Client: This site mixes greasy side chains with charged ones, so a binder has to cover the former without stranding the latter. The target is a bacterial DUF5615 domain-containing protein: MEPSVRFYTDEHISHAVAIYLRQRGVDVVTAVDAGLLGAIDEAHLSYAWKHRRVLVTRDSDFLGLNAAGHKHAGIAFVPRAISIGAVLRGLLIIHTVYSAREMRGRVEFVT

My starting design is an 83-residue minibinder: NERAGLFSILSEEEFRRMLEKLERIAEEGLTEEELRDIFRFLKERVRASGSREIREEYLRFARRVYERFGGEISEEEFERIVR

The two are predicted to dock like this:
């Protein structure tokens, strides 16, 4: 069994990203869907870990949590200076090339 | 760049599997933009690996993609994408 990557987007990722990915058959949950608007970083990371979702974020504090040894199901880091099209294409590449197992504990960069 | 130190190192097996998945996608057709994004993604991981064998697999993959689907971009432009 090789489960596909599923995403969790924090509140700083445009909702359009979730809509587009879902149209392409990718399973995405947003912070709004999860009821985590305004939650601290550890709550977002914990939710994503518990639900086996790769966390999509622009917030470099999550890179710090990874470096500190916090468990997670994967982090896809999105630089602030790239177009929404580049964000979508980068997430589709990650979804294509990794299983959920391969993404566990991994940090990837969307560029 | 410190970002390169944050990448997990891919095994040769993981990289080969990744290339197989990408080759199937390439066979179905890619836009120029998708091609550029795929090769940018791969280049960063090839560099991070420091592996001659992974780099050689990358270059063979790039050549196969160009020969199969490269008619829409020049060889010079493709070389800039790959290098």
């Amino acid at each position: 069994m090789e489960p596909s990557v599923r995403f969790y987007t924090d509140e700083h990722i445009s909702h359009a990203v979730a809509i587009y990915l879902r149209q392409r058959g990718v399973d995405v949950v947003t912070a709004v869907d999860a009821g985590l608007l305004g939650a601290i970083d550890e709550a977002h990371l914990s939710y994503a870990w518990k639900h086996r979702r790769v966390l999509v974020t622009r917030d470099s504090d999550f890179l710090g949590l990874n470096a500190a040894g916090h468990k997670h199901a994967g982090i896809a880091f999105v630089p602030r200076a790239i177009s929404i099209g580049a964000v979508l294409r980068g997430l589709l590449i990650i979804h294509t090339v990794y299983s959920a197992r391969e993404m566990r504990g991994r940090v990837e960069f969307v560029t | 760049n410190e970002r390169a130190g944050l990448f997990s190192i891919l095994s040769e097996e993981e990289f080969r599997r990744m290339l197989e998945k990408l080759e199937r996608i390439a066979e179905e057709g890619l836009t120029e933009e998708e091609l550029r994004d795929i090769f940018r993604f791969l280049k960063e991981r090839v560099r991070a690996s420091g592996s001659r064998e992974i780099r050689e697999e990358y270059l063979r993959f790039a050549r196969r993609v160009y020969e199969r689907f490269g008619g829409e971009i020049s060889e010079e432009e493709f070389e800039r994408i790959v290098r």

Consultant: Every structure and binding change here is a computer prediction, not a measurement. Each round changes the binder and is compared with the best design so far.

Client: Is K21Q/D37E/R40Y/F41G, spanning the first two helices, predicted to be tolerated without loss of affinity?

Consultant: No, predicted affinity falls sharply. Binder K21 lay against target V97, D37 formed a salt bridge with target R89, R40 grazed target T111, and F41 covered target I93 and V97. The variant has no reliable placement. Losing the aromatic ring could be costly, but no single change can be blamed.

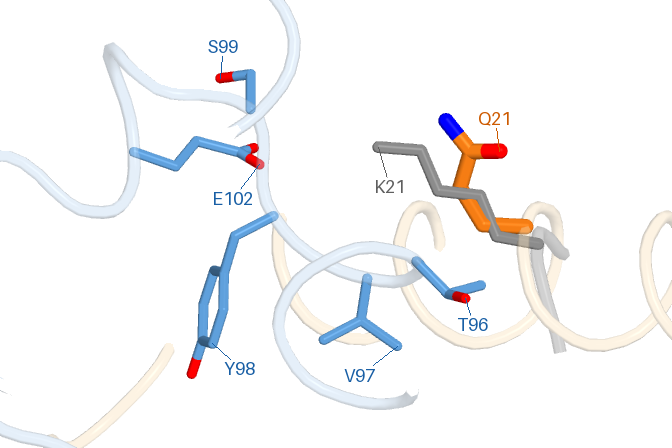
K21Q laid onto the earlier pose near target V97, Y98 and E102, with the old side chain gray, the new one orange and target residues blue. Each close-up shows one of several predicted models, with close polar atoms joined by dashes; the text follows the consensus of the predictions, so the two can differ.

Client: Does L22A, in the first helix, retain less affinity?

Consultant: Yes, far less is predicted. Binder L22 rested on target V97, and with alanine the complex becomes uncertain. A methyl group probably cannot fill the leucine's space.

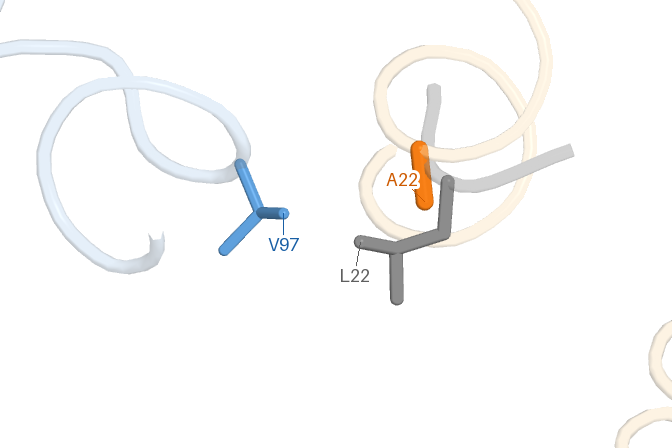
L22A beside target V97.

Client: Is binding preserved, improved or reduced by R45H, in the second helix?

Consultant: Greatly reduced, in the prediction. Binder R45 formed a salt bridge with target E108, while the histidine variant finds no convincing fit. Histidine is shorter and mostly uncharged, so it likely cannot replace that pairing.

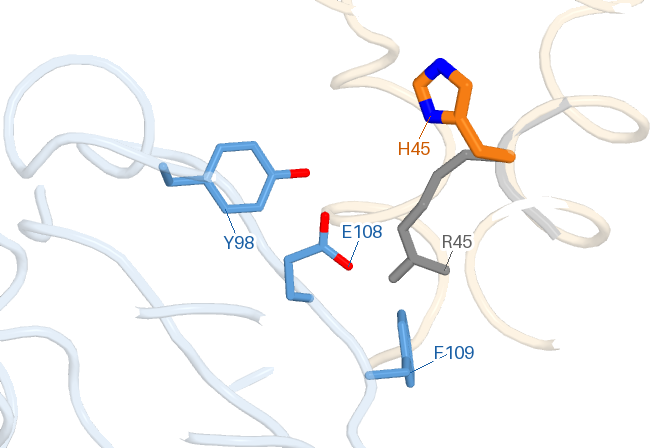
R45H laid onto the earlier pose near target Y98, E108 and F109.

Client: Is K21Q alone beneficial, detrimental or neutral?

Consultant: Strongly detrimental to predicted binding. The contact with target V97 gives way to an unreliable pose. Lysine's long hydrocarbon stem may suit the valine, and its charge may suit nearby target E102. Glutamine is shorter and neutral.

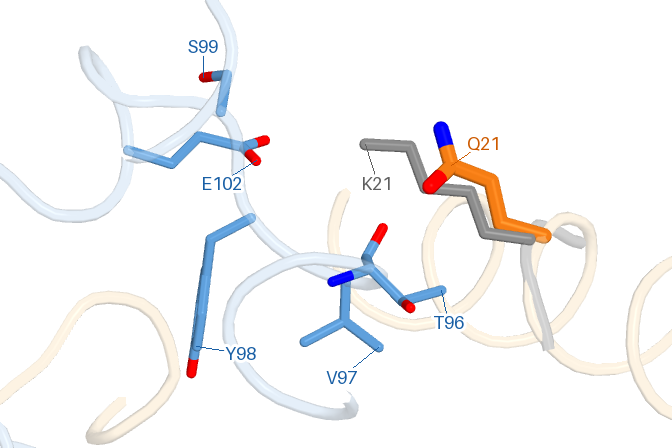
K21Q laid onto the earlier pose near target T96, V97 and E102.

Client: I only have budget for improvements. Does E44F, in the second helix, qualify?

Consultant: It qualifies; predicted binding rises, and it becomes the best design so far. Binder E44 hydrogen-bonded to target T111, whereas F44 has no lasting contact. Elsewhere, binder F7 now meets target V107, and binder S8 hydrogen-bonds to that residue's backbone. The benefit may be indirect, through a better-seated binder loop.

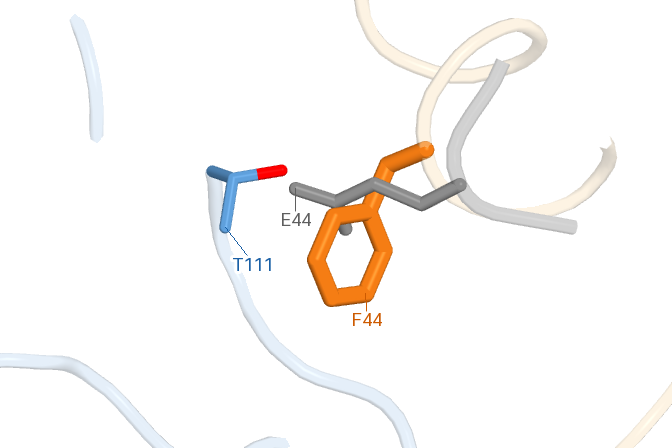
E44F beside target T111.

Client: With F44 kept, is L22Q tolerated?

Consultant: No, much of the predicted affinity is lost. Leucine touched target V97, and the glutamine variant cannot be placed dependably. Together with alanine, this suggests the position needs both bulk and nonpolar character.

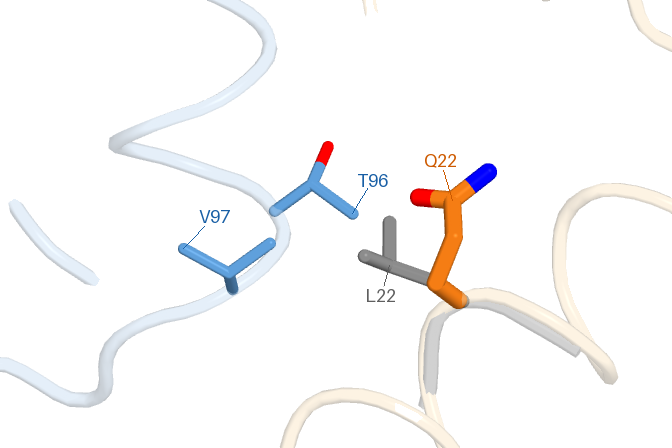
L22Q laid onto the earlier pose near target T96 and V97.

Client: Does L6Y, in the N-terminal loop, hold less affinity than the best design so far?

Consultant: Yes, it is predicted to hold less. Binder L6 sat against target L63, and tyrosine reaches both L63 and F109. The wider contact does not explain the decline.

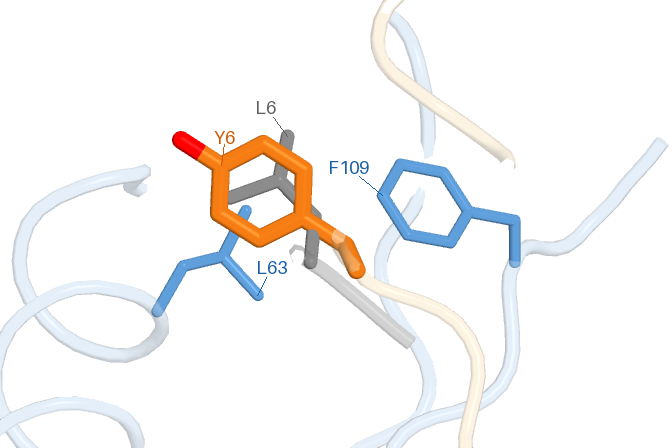
L6Y beside target L63 and F109.

Client: Does E33K, in the second helix, preserve, improve or reduce binding?

Consultant: It reduces modelled binding. Binder E33 has no persistent contact in the best design so far, but lysine lands against target R89. The two positive charges probably repel.

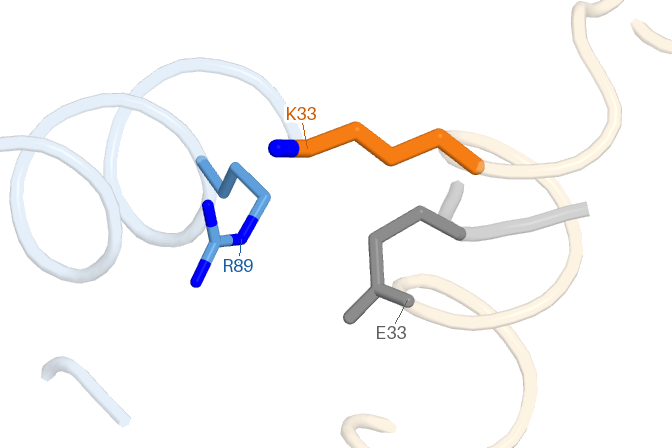
E33K beside target R89.

Client: Which label fits R45K: beneficial, detrimental or neutral?

Consultant: Detrimental, by prediction. Lysine keeps the salt bridge to target E108 but loses arginine's hydrogen bond to the target F109 backbone. Binder L10 also leaves target Y98. Charge seems to be only part of the job, since arginine's branched tip can bond in several directions.

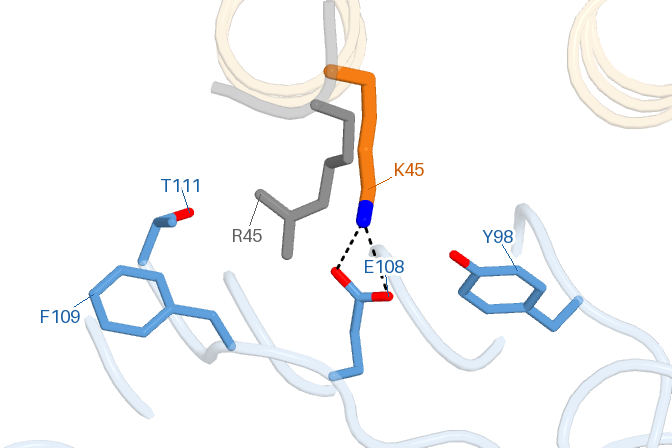
R45K near target Y98, E108, F109 and T111.

Client: Does F41M, in the second helix, earn a place in my budget?

Consultant: It doesn't; predicted binding drops steeply. Phenylalanine covered target I93 and V97, and methionine leaves the pose in doubt. Both are hydrophobic, so the ring's broad, rigid shape probably matters.

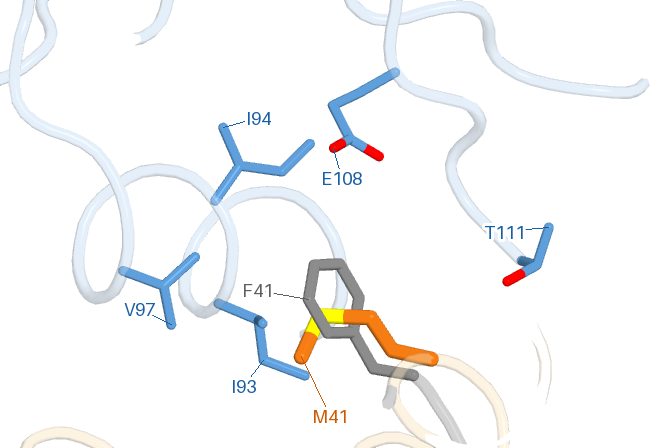
F41M near target I93, I94 and V97.

Client: Can the binder take D37S without losing affinity?

Consultant: Yes, and predicted affinity even improves, making this the best design so far. Serine stays against target R89, trading aspartate's salt bridge for a hydrogen bond, while binder E33 takes up a salt bridge with R89. Binder K21 gains target T96, although the binder loop loses some contact with target V107 and Y98. The smaller residue may let R89 settle toward E33.

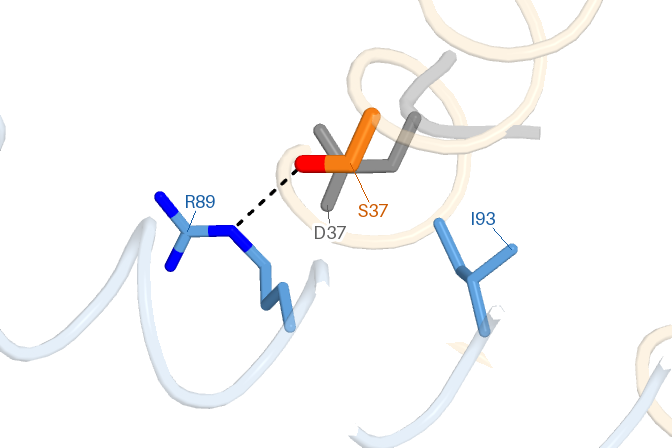
D37S beside target R89 and I93.

Client: Carrying F44 and S37, does S8G/E14N/K21E/F41Y retain less affinity?

Consultant: Yes, the prediction is far weaker. Binder S8 and E14 only brushed target R106, but K21 touched target T96 and V97 and bonded to the V97 backbone, and F41 covered target I93 and V97. No trustworthy pose remains. Reversing the charge near target E102 and adding a hydroxyl at a greasy patch are both suspects, neither isolated.

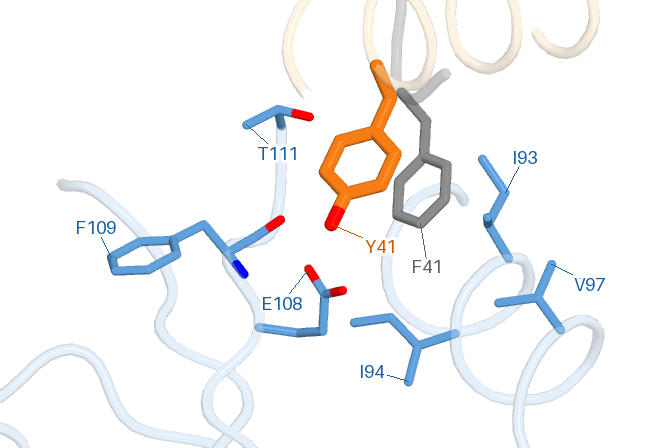
F41Y laid onto the earlier pose near target I93, I94 and V97.

Client: Is binding preserved, improved or reduced after E77T, in the fourth helix?

Consultant: Reduced, as modelled. Neither side chain holds a contact with the target. Binder R40 gains contact with target T111, while binder R45 loses its bond to the target F109 backbone. That loss may matter, but the contacts do not show how this change causes it.

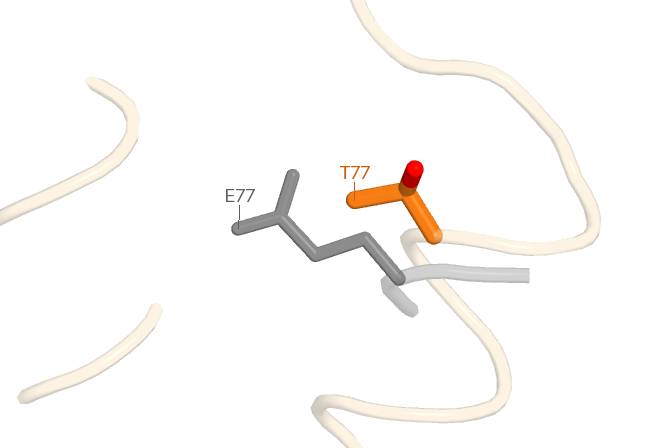
E77T, with no target residue close enough to draw.

Client: How would you label L22A on the present background?

Consultant: Severely detrimental to predicted binding again. Leucine's contact with target V97 gives way to an uncertain complex, so F44 and S37 apparently cannot make up for it.

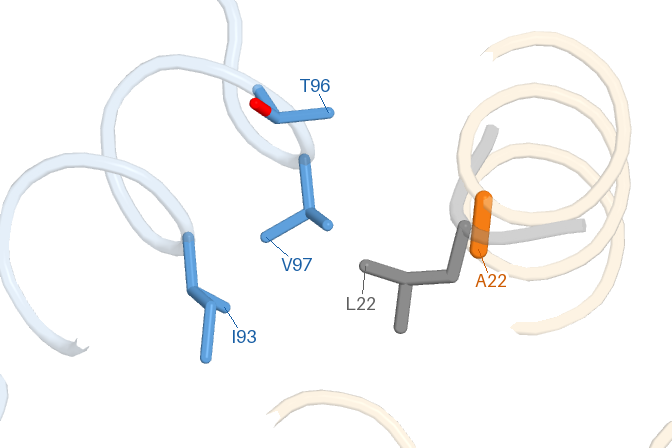
L22A near target I93, T96 and V97.

Client: Does R3Y/L6Y/S8T/I9P, all in the N-terminal loop, qualify for the budget?

Consultant: It does; predicted binding goes up, and this is now the best design so far. Binder R3 had no stable contact, whereas Y3 nestles against target S60, L63, F77 and F109. Binder L6 skimmed target F109, whereas Y6 lies on target L63 and A67.

Binder S8 only grazed target R106, but T8 rests on it, bonds to it through the backbone and pairs backbone to backbone with target V107. Binder P9 adds a backbone bond to R106 where I9 had no steady contact. Binder E14 gains a salt bridge to R106 too, and F7 and L10 meet target E108 and Y98, though K21 and F41 lose some contact.

Threonine favors extended backbones and proline restricts motion, which may hold the loop along the target strand. The credit belongs to the set, especially as L6Y alone hurt an earlier design.

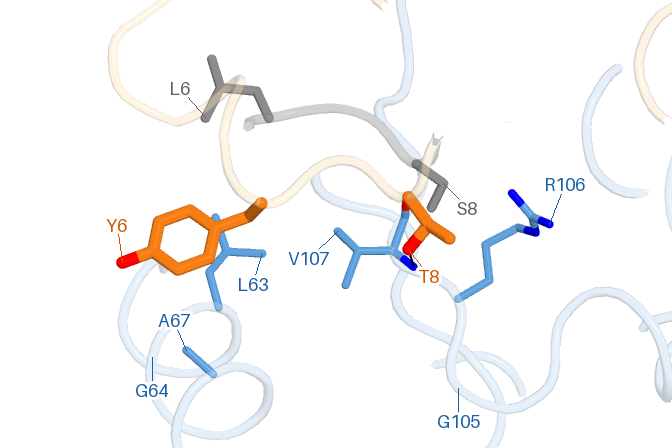
L6Y and S8T, with the old binder laid onto the new pose, near target L63, A67, R106 and V107.

Client: With that loop kept, is R40K tolerated?

Consultant: Yes, with predicted affinity about unchanged, so R40 stays. Either side chain only skims target T111. Binder P9 loses its bond to target R106, apparently at little cost.

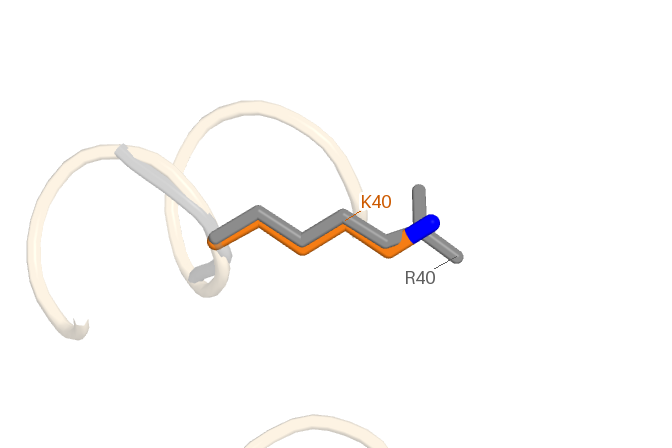
R40K, with no target residue close enough to draw.

Client: Does L10I/R40Q/F41I/F44Q retain less affinity?

Consultant: Yes, far less in the prediction. Binder L10 touched target Y98, which I10 misses. I41 keeps target I93 but loses I94. F44 had come to rest on target F109 and T111, which Q44 merely brushes, although Q40 sits more firmly on T111 than R40 did. The backbone pairing with target V107 also goes, and binder R45 nears the like-charged target R106. Thinner hydrophobic coverage plausibly contributes, but the changes cannot be separated.

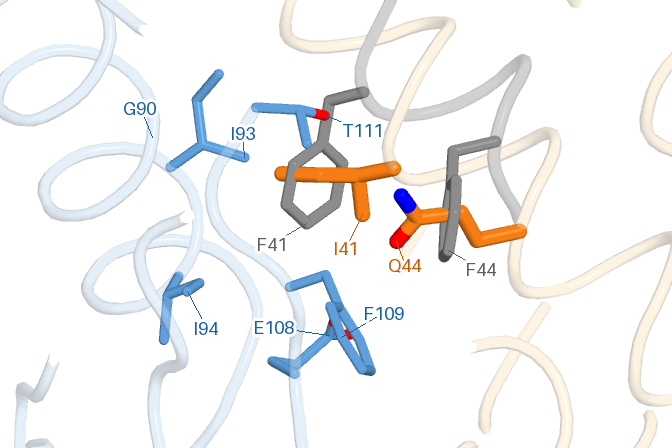
F41I and F44Q near target I93, I94, F109 and T111.

Client: Does L10Y, in the loop, preserve, improve or reduce binding?

Consultant: Predicted binding is reduced. Tyrosine keeps leucine's contact with target Y98 and adds hydrogen bonds to Y98 and target E108. However, binder T8 loses backbone bonds to target R106 and V107, and binder F7 leaves E108. The larger ring may push the loop off the strand.

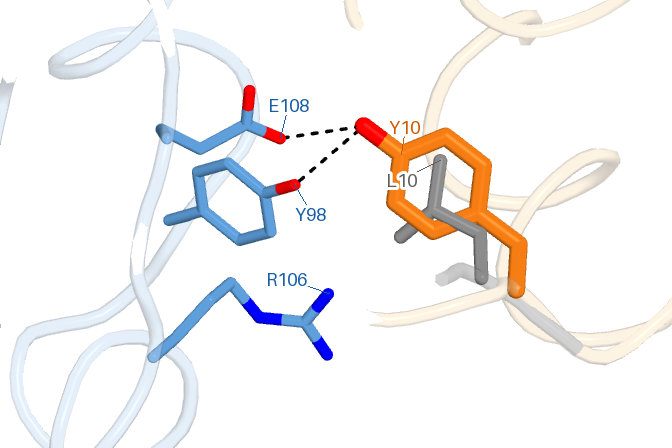
L10Y beside target Y98, R106 and E108.

Client: Is T8R/K21I/L22I/F41Y beneficial, detrimental or neutral?

Consultant: Highly detrimental, as predicted, with no dependable pose. Binder T8 held target R106 and V107, K21 bridged to target E102 and joined L22 on target V97, and F41 covered target I93 and I94. Arginine beside R106 could repel, and isoleucine cannot form K21's salt bridge, but individual blame is unresolved.

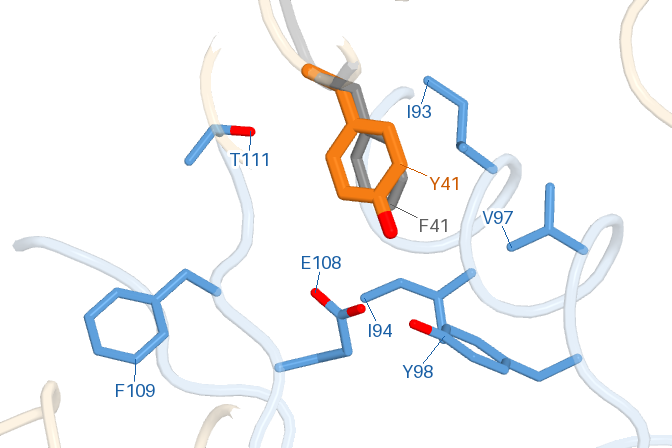
F41Y laid onto the earlier pose near target I93, I94 and V97.

Client: Which design comes out best overall?

Consultant: The one carrying R3Y/L6Y/S8T/I9P/D37S/E44F. It is predicted to bind far better than the start, with a confidently modelled interface: NEYAGYFTPLSEEEFRRMLEKLERIAEEGLTEEELRSIFRFLKFRVRASGSREIREEYLRFARRVYERFGGEISEEEFERIVR

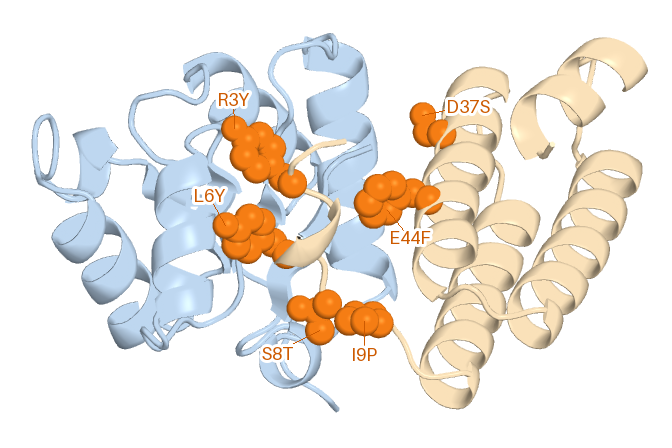
The whole final complex, with the target pale blue, the binder pale orange and side chains that differ from the start as orange spheres.

Client: What does this target want from a binder?

Consultant: The predictions favor shaped hydrophobic cover for target I93, I94 and V97, supplied by binder L22 and F41. Around it, they favor long positive side chains, with K21 facing target E102 and R45 bonding to target E108 and the F109 backbone. Target R89 suits an acidic E33 beside a small, polar S37.

They also favor phenylalanine at binder position 44, and a loop combining Y3, Y6, T8 and P9 that covers target L63 and follows the backbone of target R106 and V107.

They argue against shrinking L22 or making it polar, replacing F41's ring, shortening K21 or R45, putting positive charge beside target R89, and adding bulk at binder position 10 that costs the loop its backbone bonds.